# A nanobody against the Clp protease proteolytic subunit

An aspartate sat in a loop late in the chain of the target, the ATP-dependent Clp protease proteolytic subunit, just ahead of a short strand. Such a residue can offer a partner both a negative charge and backbone groups for hydrogen bonding.

Target sequence: MKIPKLLQMARDNASGSKPLRAESSNGEHTIYLHGVIGGWWGDIDATEFSKALSSITADTIHLRINSPGGDVFDARAMMTAIRQHSAKVVAHVDGLAASAATDVCMACDEVEISQGAFFMIHNAWTVAIGNKADMRETADLLEKVDGAITADYVARSGQSADQVKTWMDAETWFSADEALEHGFVDRIVDAAAKKSTTSNAWNLAAYQNAPKALTEPKSPVVDDAQVKALRNDLERRFSLIEATPA

The starting binder was a 123-residue nanobody (VHH): QWQLVESGGGLVQAGGSLRLSCTASGFTISRYILGWYRQTAGNEREWVAFIYNSGSTQYADSVKGRFTISRDNAKNTVYLQMNSLKPEDTAVYYCAAGVRPIASGKPSRSSYWGQGTPVTVSS

Backbone model:
Amino acid sequence: MKIPKLLQMARDNASGSKPLRAESSNGEHTIYLHGVIGGWWGDIDATEFSKALSSITADTIHLRINSPGGDVFDARAMMTAIRQHSAKVVAHVDGLAASAATDVCMACDEVEISQGAFFMIHNAWTVAIGNKADMRETADLLEKVDGAITADYVARSGQSADQVKTWMDAETWFSADEALEHGFVDRIVDAAAKKSTTSNAWNLAAYQNAPKALTEPKSPVVDDAQVKALRNDLERRFSLIEATPA
Amino acid sequence: QWQLVESGGGLVQAGGSLRLSCTASGFTISRYILGWYRQTAGNEREWVAFIYNSGSTQYADSVKGRFTISRDNAKNTVYLQMNSLKPEDTAVYYCAAGVRPIASGKPSRSSYWGQGTPVTVSS
């Protein structure tokens, strides 16, 4: 059975995805988004993010991002939390901001990208459960969500809506230089060499156009318990479908 | 060691022109979006003009058609050509690297601001 691309991406990265982490040091407040976005199948829960953010009273908050993406609706909730916060929120793309992770970046006041990192935009993914009417309703909703995402990219980049839609339809992967050139980020910084020595490789097989530099083979450690947990969680979410009489 | 230095400000009559320059040292502007901002007494800095690395530009409505931003990456310099100046253009002008028009104007670790150059437009 072919599973939805969002769930394939989440399953493929379950072992590498890390839970939300927040730290405070010397008056600096940092939240780490080093995982798959989505509370049901990923490690970056929008509710936990909103709680962590709301607990910070500071002039500046730093989001350090290395994420293969996730659920668009969780990302939209995170964007709302960022926009409503009184602090200046600075996004730091440390390795990858793909899909939903770039949406989160668009809500930040400033966006910087490390040399060698990538920024990917495409049309929204989600998971839909139900009959054919529910699938059509979800598709109609995604069309509106893609419109809102397009508007956020246009506002940030100053590019035309048609150009942004073309890049989203094509699943466009921008290098740091291209992301700066096209206005999606504000500056390029040198890689945080000491902090970037840990493995940041993501399994991007669910995407169509991932750059070869991000897809070179590594030896991932994915234990059977992690795979089984993800599969069991997915099966629970589909239990309504199995209970429906044919 | 890293700094942005503005020059070219001064006193000018209404209808006149000035060209501001801003030269970076210690870093290269090719890795930054670039902008000009201005500030009048008692007010926050407001963006004036903005240039992407692609060469695309944006201007505040109050200066559109009168001001032109440009960049010369080889000279590590950004320019603001100000034509048809009005008394309301009187301000301290700042160049900035890595700061977006909607940002608060607060410095960050990886963004740079100049010291400012005063421009006075007499009526």

All structures and binding effects described here were predicted by computation, and none is an experimental finding. Residues were numbered sequentially along each chain, not by an antibody scheme. Each design made one replacement in the incumbent, the best sequence up to that point.

## Arginines of CDR3 and CDR1

Binding to the target was examined for R100Y, in the binder's CDR3, and the predicted result was a loss relative to the starting design. A flexible, positive side chain gave way to a neutral aromatic ring. Neither version could be placed reliably on the target, so no contact explained the loss.

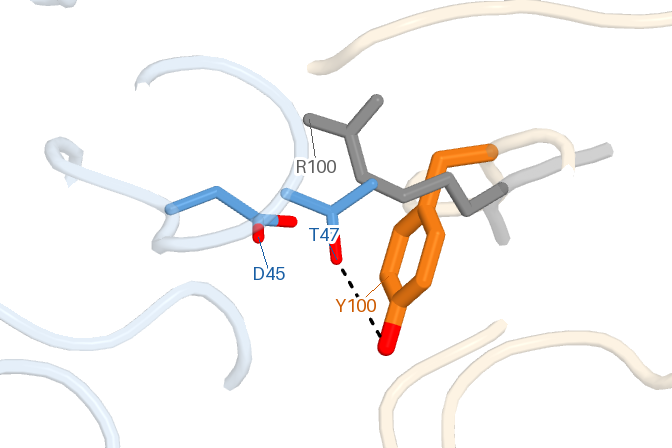
R100Y with the old binder laid onto the new pose, showing the old side chain in gray, the new one in orange, and target Asp45 and Thr47 in blue. Throughout, dashed lines are the polar contacts of just the one model drawn; the text goes by what most predictions agree on, which may be fewer bonds.

Put simply, R100Q was predicted to make the binder stick less tightly than the incumbent. Glutamine kept some of arginine's reach and hydrogen bonding capacity without its charge, and the binding geometry remained uncertain.

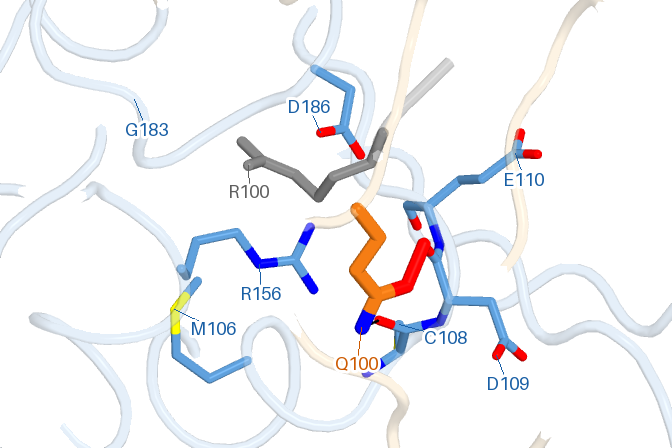
R100Q, with target residues including Asp109, Glu110, Arg156 and Asp186.

The R31E mutant, altered in CDR1, was expected to bind less avidly than the incumbent. The replacement reversed a charge, but without a dependable pose the loss could not be assigned to any particular repulsion.

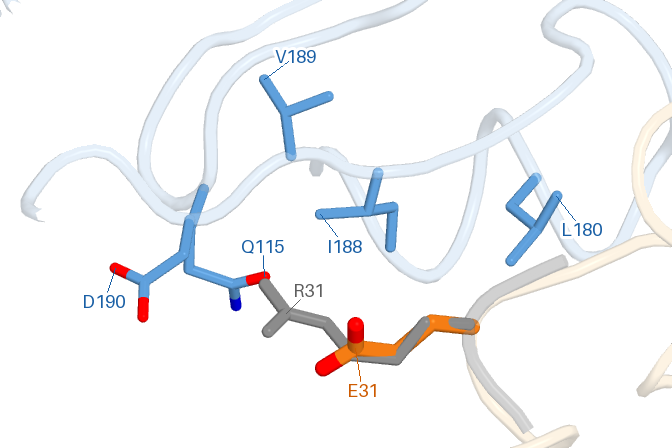
R31E, with target Gln115, Leu180, Ile188, Val189 and Asp190.

The R31I variant probably bound less strongly, according to the model. Its placement was also unresolved. Since both an acidic and a hydrophobic side chain fell short, arginine's charge or reach may have been useful here.

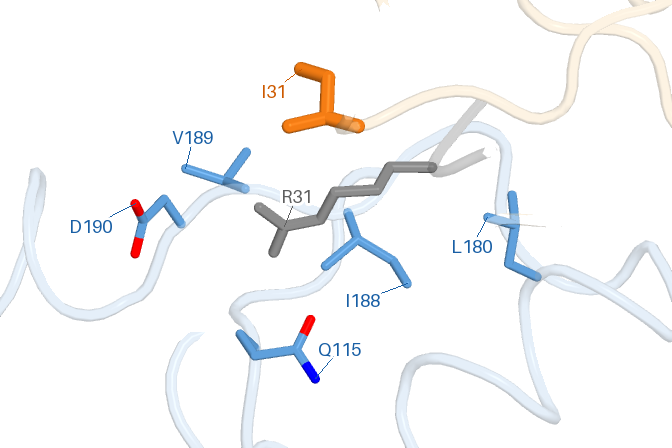
R31I, with target Gln115, Leu180, Ile188, Val189 and Asp190.

For R100E, back in CDR3, the computed result was a loss of binding relative to the incumbent. No trustworthy complex emerged. Tyrosine, glutamine and glutamate had all removed the positive charge at this position, which suggested, without proving, that the charge mattered.

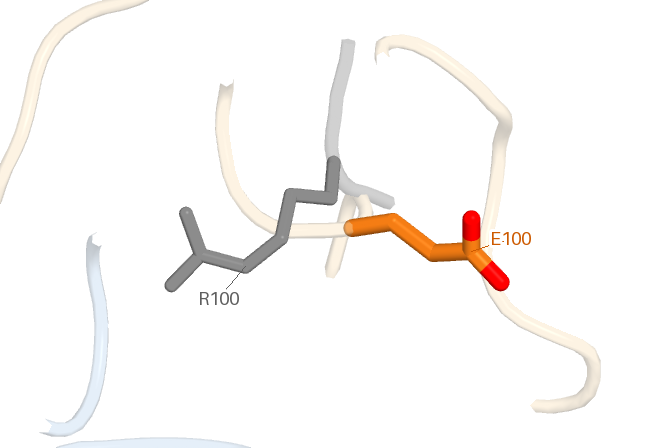
R100E with the old binder laid onto the new pose and no target residue near enough to draw.

## Small residues and tyrosines in the binder's loops

S54R, in CDR2, made the binder stick less tightly in the prediction. A small hydroxyl side chain became long and cationic, and the nanobody still had no settled position on the target.

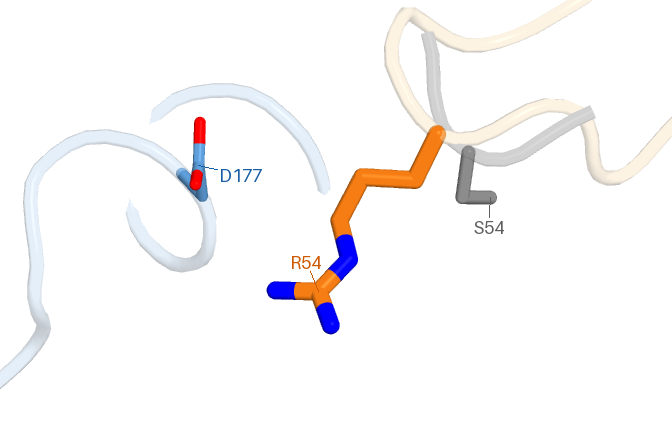
R at binder position 54 (S54R), with the old binder laid onto the new pose and target Asp177 drawn.

The G98A mutant was expected to bind less avidly than the incumbent. Adding a methyl group narrows the backbone conformations open to glycine, which might have hindered CDR3, although there were no reliable contacts against which to check that idea.

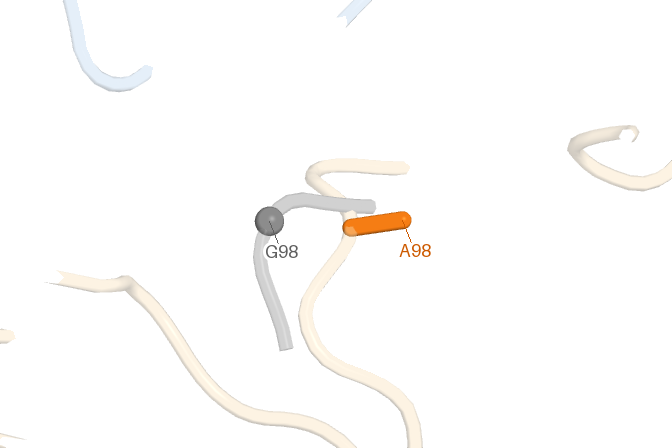
G98A with the old binder laid onto the new pose and no target residue within drawing distance.

The S30R variant was predicted to bind less strongly. It put a second arginine beside the binder's Arg31 and left the pose undetermined. As at position 54, extra positive charge was not enough to help.

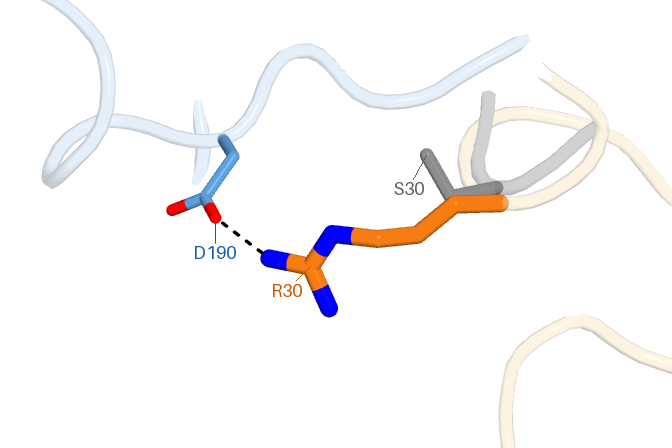
S30R with the old binder laid onto the new pose, showing target Asp190.

When Y32D was examined, the result was a loss of modelled binding relative to the incumbent. An aromatic ring in CDR1 became a short carboxylate, with no credible interface to explain the effect. The starting sequence remained the incumbent.

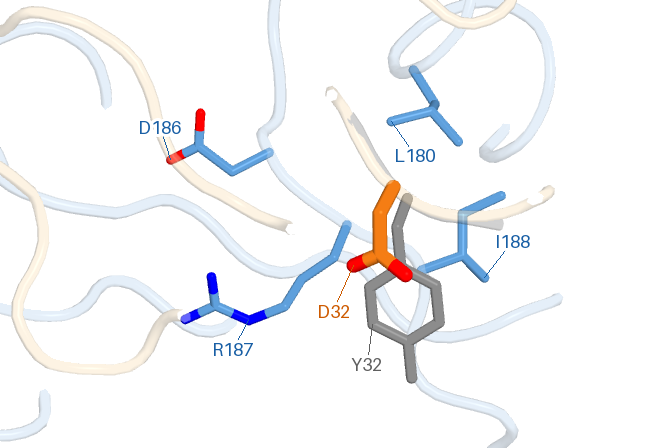
Y32D, with target Leu180, Asp186, Arg187 and Ile188.

Put simply, Y52N, in CDR2, was predicted to make the binder stick far more tightly. With tyrosine there had been no convincing pose; now the nanobody had a defined position, and its Asn52 hydrogen bonded to the backbone of target Ser157, at the end of a helix.

Asparagine's short amide is well suited to meeting exposed backbone groups at close range. A plausible inference was that it fitted where the tyrosine ring was too bulky, although this design could not separate the removal of bulk from the new hydrogen bond. Y52N was carried forward as the incumbent.

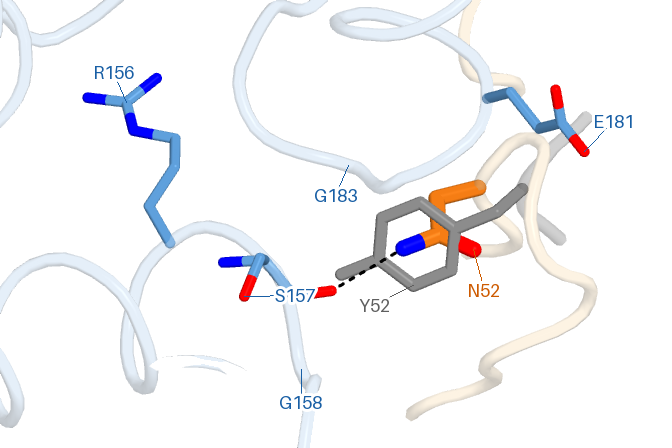
Y52N, with target Arg156, Ser157, Gly158, Glu181 and Gly183.

## The end of CDR1 and the CDR3 loop

The I33V mutant was expected to bind more avidly than the new incumbent. The binder's Ile33 had rested against target Asp186 and shared a backbone-to-backbone hydrogen bond with it. Val33, smaller by one carbon, kept both interactions.

The contact changes lay elsewhere. Binder Val99 came to rest on target Glu110, and binder Ile102 on target Lys88 and Asp109. Meanwhile, binder Lys106 lost a salt bridge with target Asp59 and a backbone hydrogen bond to target Lys88, and binder Ser110 lost a hydrogen bond to target Glu112. The smaller side chain may have let CDR3 settle differently, but the contacts at position 33 did not themselves explain the gain. I33V joined Y52N in the incumbent.

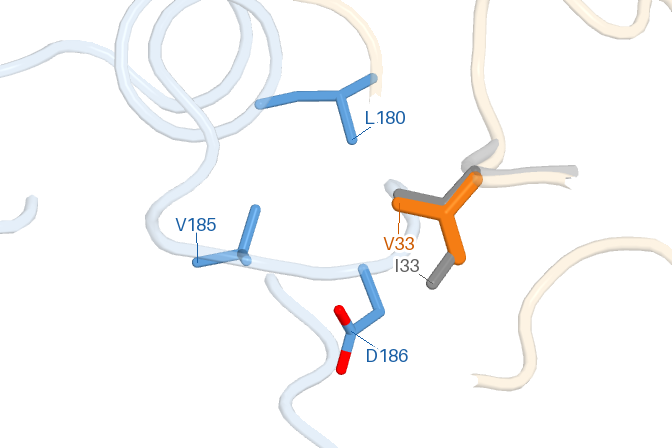
I33V, with target Leu180, Val185 and Asp186.

The K106H variant, by the model's estimate, bound far less strongly. In the incumbent, Lys106 of CDR3 hydrogen bonded to the backbone of target His85 and Ala87, lay against target Ser86, Ala87 and Asp109, and formed a salt bridge with that aspartate. His106 only grazed target Lys88.

Binder Val99 also lost its contact with target Glu110, and binder Arg109 lost both its packing and its salt bridge with target Asp59. Histidine, shorter and mostly neutral, presumably could not stand in for an ammonium group that served a loop backbone and a carboxylate at once.

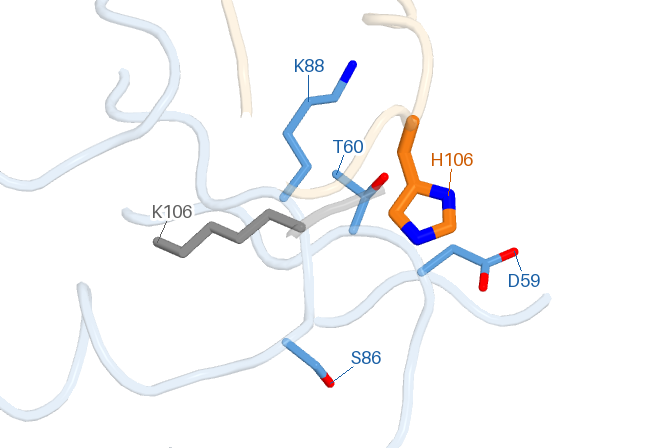
K106H with the old binder laid onto the new pose, showing target Asp59, Thr60, Ser86 and Lys88.

For V33R, the predicted result was a large loss of binding relative to the incumbent. Val33 had paired its backbone with target Asp186 and fitted against that residue, whereas the arginine variant could no longer be placed with confidence. A nearby aspartate was evidently not sufficient reason to add a positive charge. With valine ahead of isoleucine and arginine far behind valine, the position seemed to prefer a compact side chain.

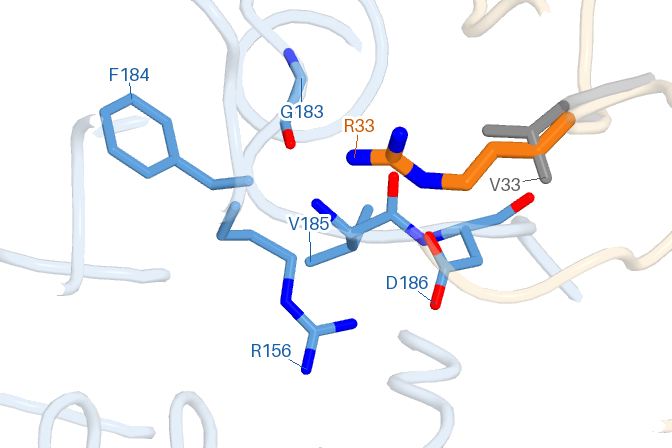
V33R laid onto the earlier design's pose, with target Arg156, Gly183, Phe184, Val185 and Asp186.

R100N made the binder stick far less tightly in the calculation. Binder Arg100 had formed a salt bridge with target Asp186, hydrogen bonded to the backbone of target Arg156, and lain against both, despite the like charge of Arg156. Asn100 managed only a hydrogen bond to Asp186. The packing that binder Val99 and Ile102 had gained with I33V also disappeared.

Arginine's length and charge probably allowed it to span two parts of the target while supporting the neighbouring stretch of CDR3. That reading agreed with the earlier losses for tyrosine, glutamine and glutamate, although those arose in a binder without a defined pose.

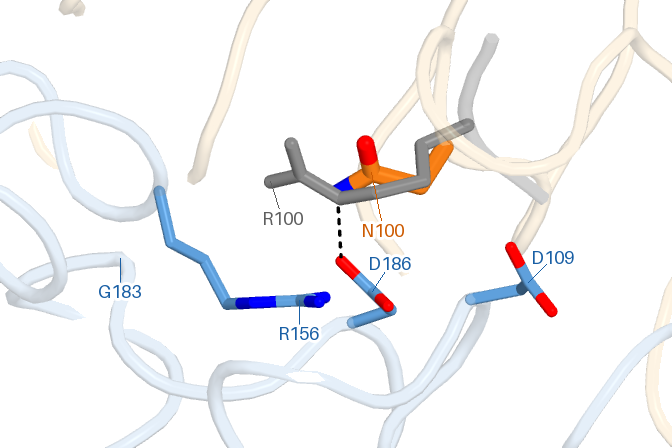
R100N, with target Asp109, Arg156, Gly183 and Asp186.

## The CDR2 turn

The S54K mutant was expected to bind far less avidly than the incumbent. Binder Ser54 had made a backbone-to-backbone hydrogen bond with target Glu181 and nestled against target His182, at the end of a helix. With lysine, the complex lost its well-defined arrangement. A long side chain may have obstructed the close approach of the two backbones, whatever attraction the glutamate offered.

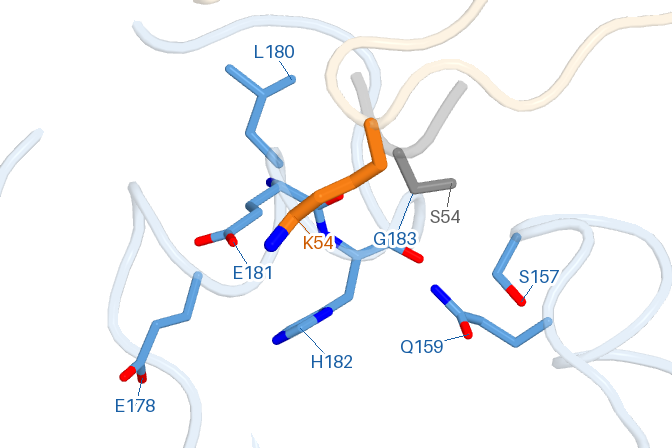
S54K laid onto the earlier design's pose, with target residues including Ser157, Gln159, Glu181 and His182.

The S54T variant was predicted to bind far less strongly. Threonine kept a hydroxyl and added only a methyl group, yet serine's contacts with target Glu181 and His182 gave way to an uncertain pose. Branching next to the backbone may have crowded the contact or changed the turn. Arginine, lysine and threonine were all larger than serine and all fared worse, consistent with a tight limit on size.

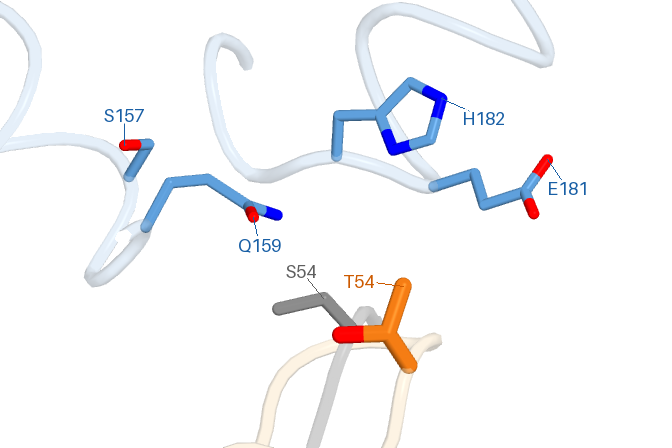
S54T, with target Ser157, Gln159, Glu181 and His182.

Binding was examined for N53R, and the computed result was a large loss relative to the incumbent. Binder Asn53 had leaned on target Leu180 and Glu181, while the arginine variant had no reliable placement. Excess bulk was a possible cause, but a single replacement could not distinguish size from charge. The incumbent was retained.

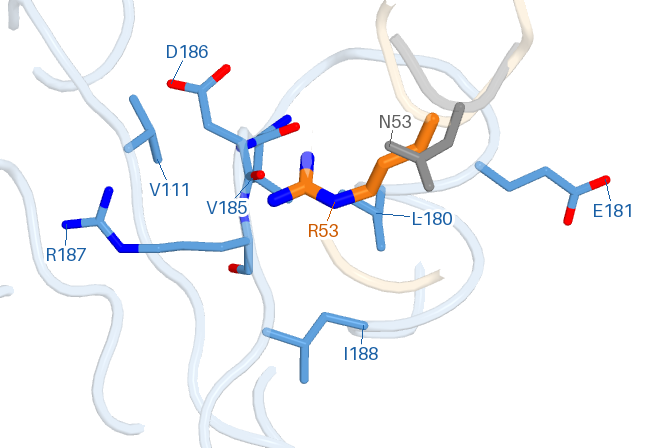
N53R laid onto the earlier design's pose, with target residues including Leu180, Glu181, Val185 and Ile188.

## The interface as a whole

The best design carried Y52N and I33V. It had a confidently modelled interface and was predicted to bind far better than the starting nanobody.

Final sequence: QWQLVESGGGLVQAGGSLRLSCTASGFTISRYVLGWYRQTAGNEREWVAFINNSGSTQYADSVKGRFTISRDNAKNTVYLQMNSLKPEDTAVYYCAAGVRPIASGKPSRSSYWGQGTPVTVSS

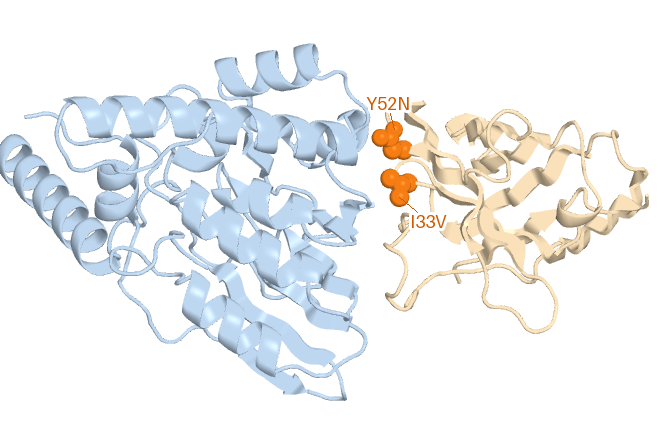
The whole final complex, with the target in pale blue, the binder in pale orange, and the side chains changed by I33V and Y52N as orange spheres.

Target Asp186 was engaged by two binder loops, through the backbone of Val33 and the side chain of Arg100. Just beyond it, binder Arg31 paired its backbone with target Ile188, formed a salt bridge with target Asp190 and hydrogen bonded to target Gln115. Target Arg187 received packing from binder Tyr32 and a hydrogen bond involving the backbone of binder Gly98.

The predictions favored long, positive side chains where they reached the target's aspartates: binder Arg31 for Asp190, Arg100 for Asp186 and Lys106 for Asp109. Binder Arg109 similarly met target Asp59, and binder Val99 and Ile102 added packing, though these three were never replaced. Where the binder ran close to the target's backbone, the predictions favored compact residues: valine at 33, asparagine at 52 and 53, and serine at 54. They also favored keeping binder Ser30, Tyr32 and Gly98. They argued against removing the positive charges at 31, 100 and 106, keeping tyrosine at 52, placing long cationic side chains at 33, 53 or 54, or enlarging Ser54 even by a methyl group.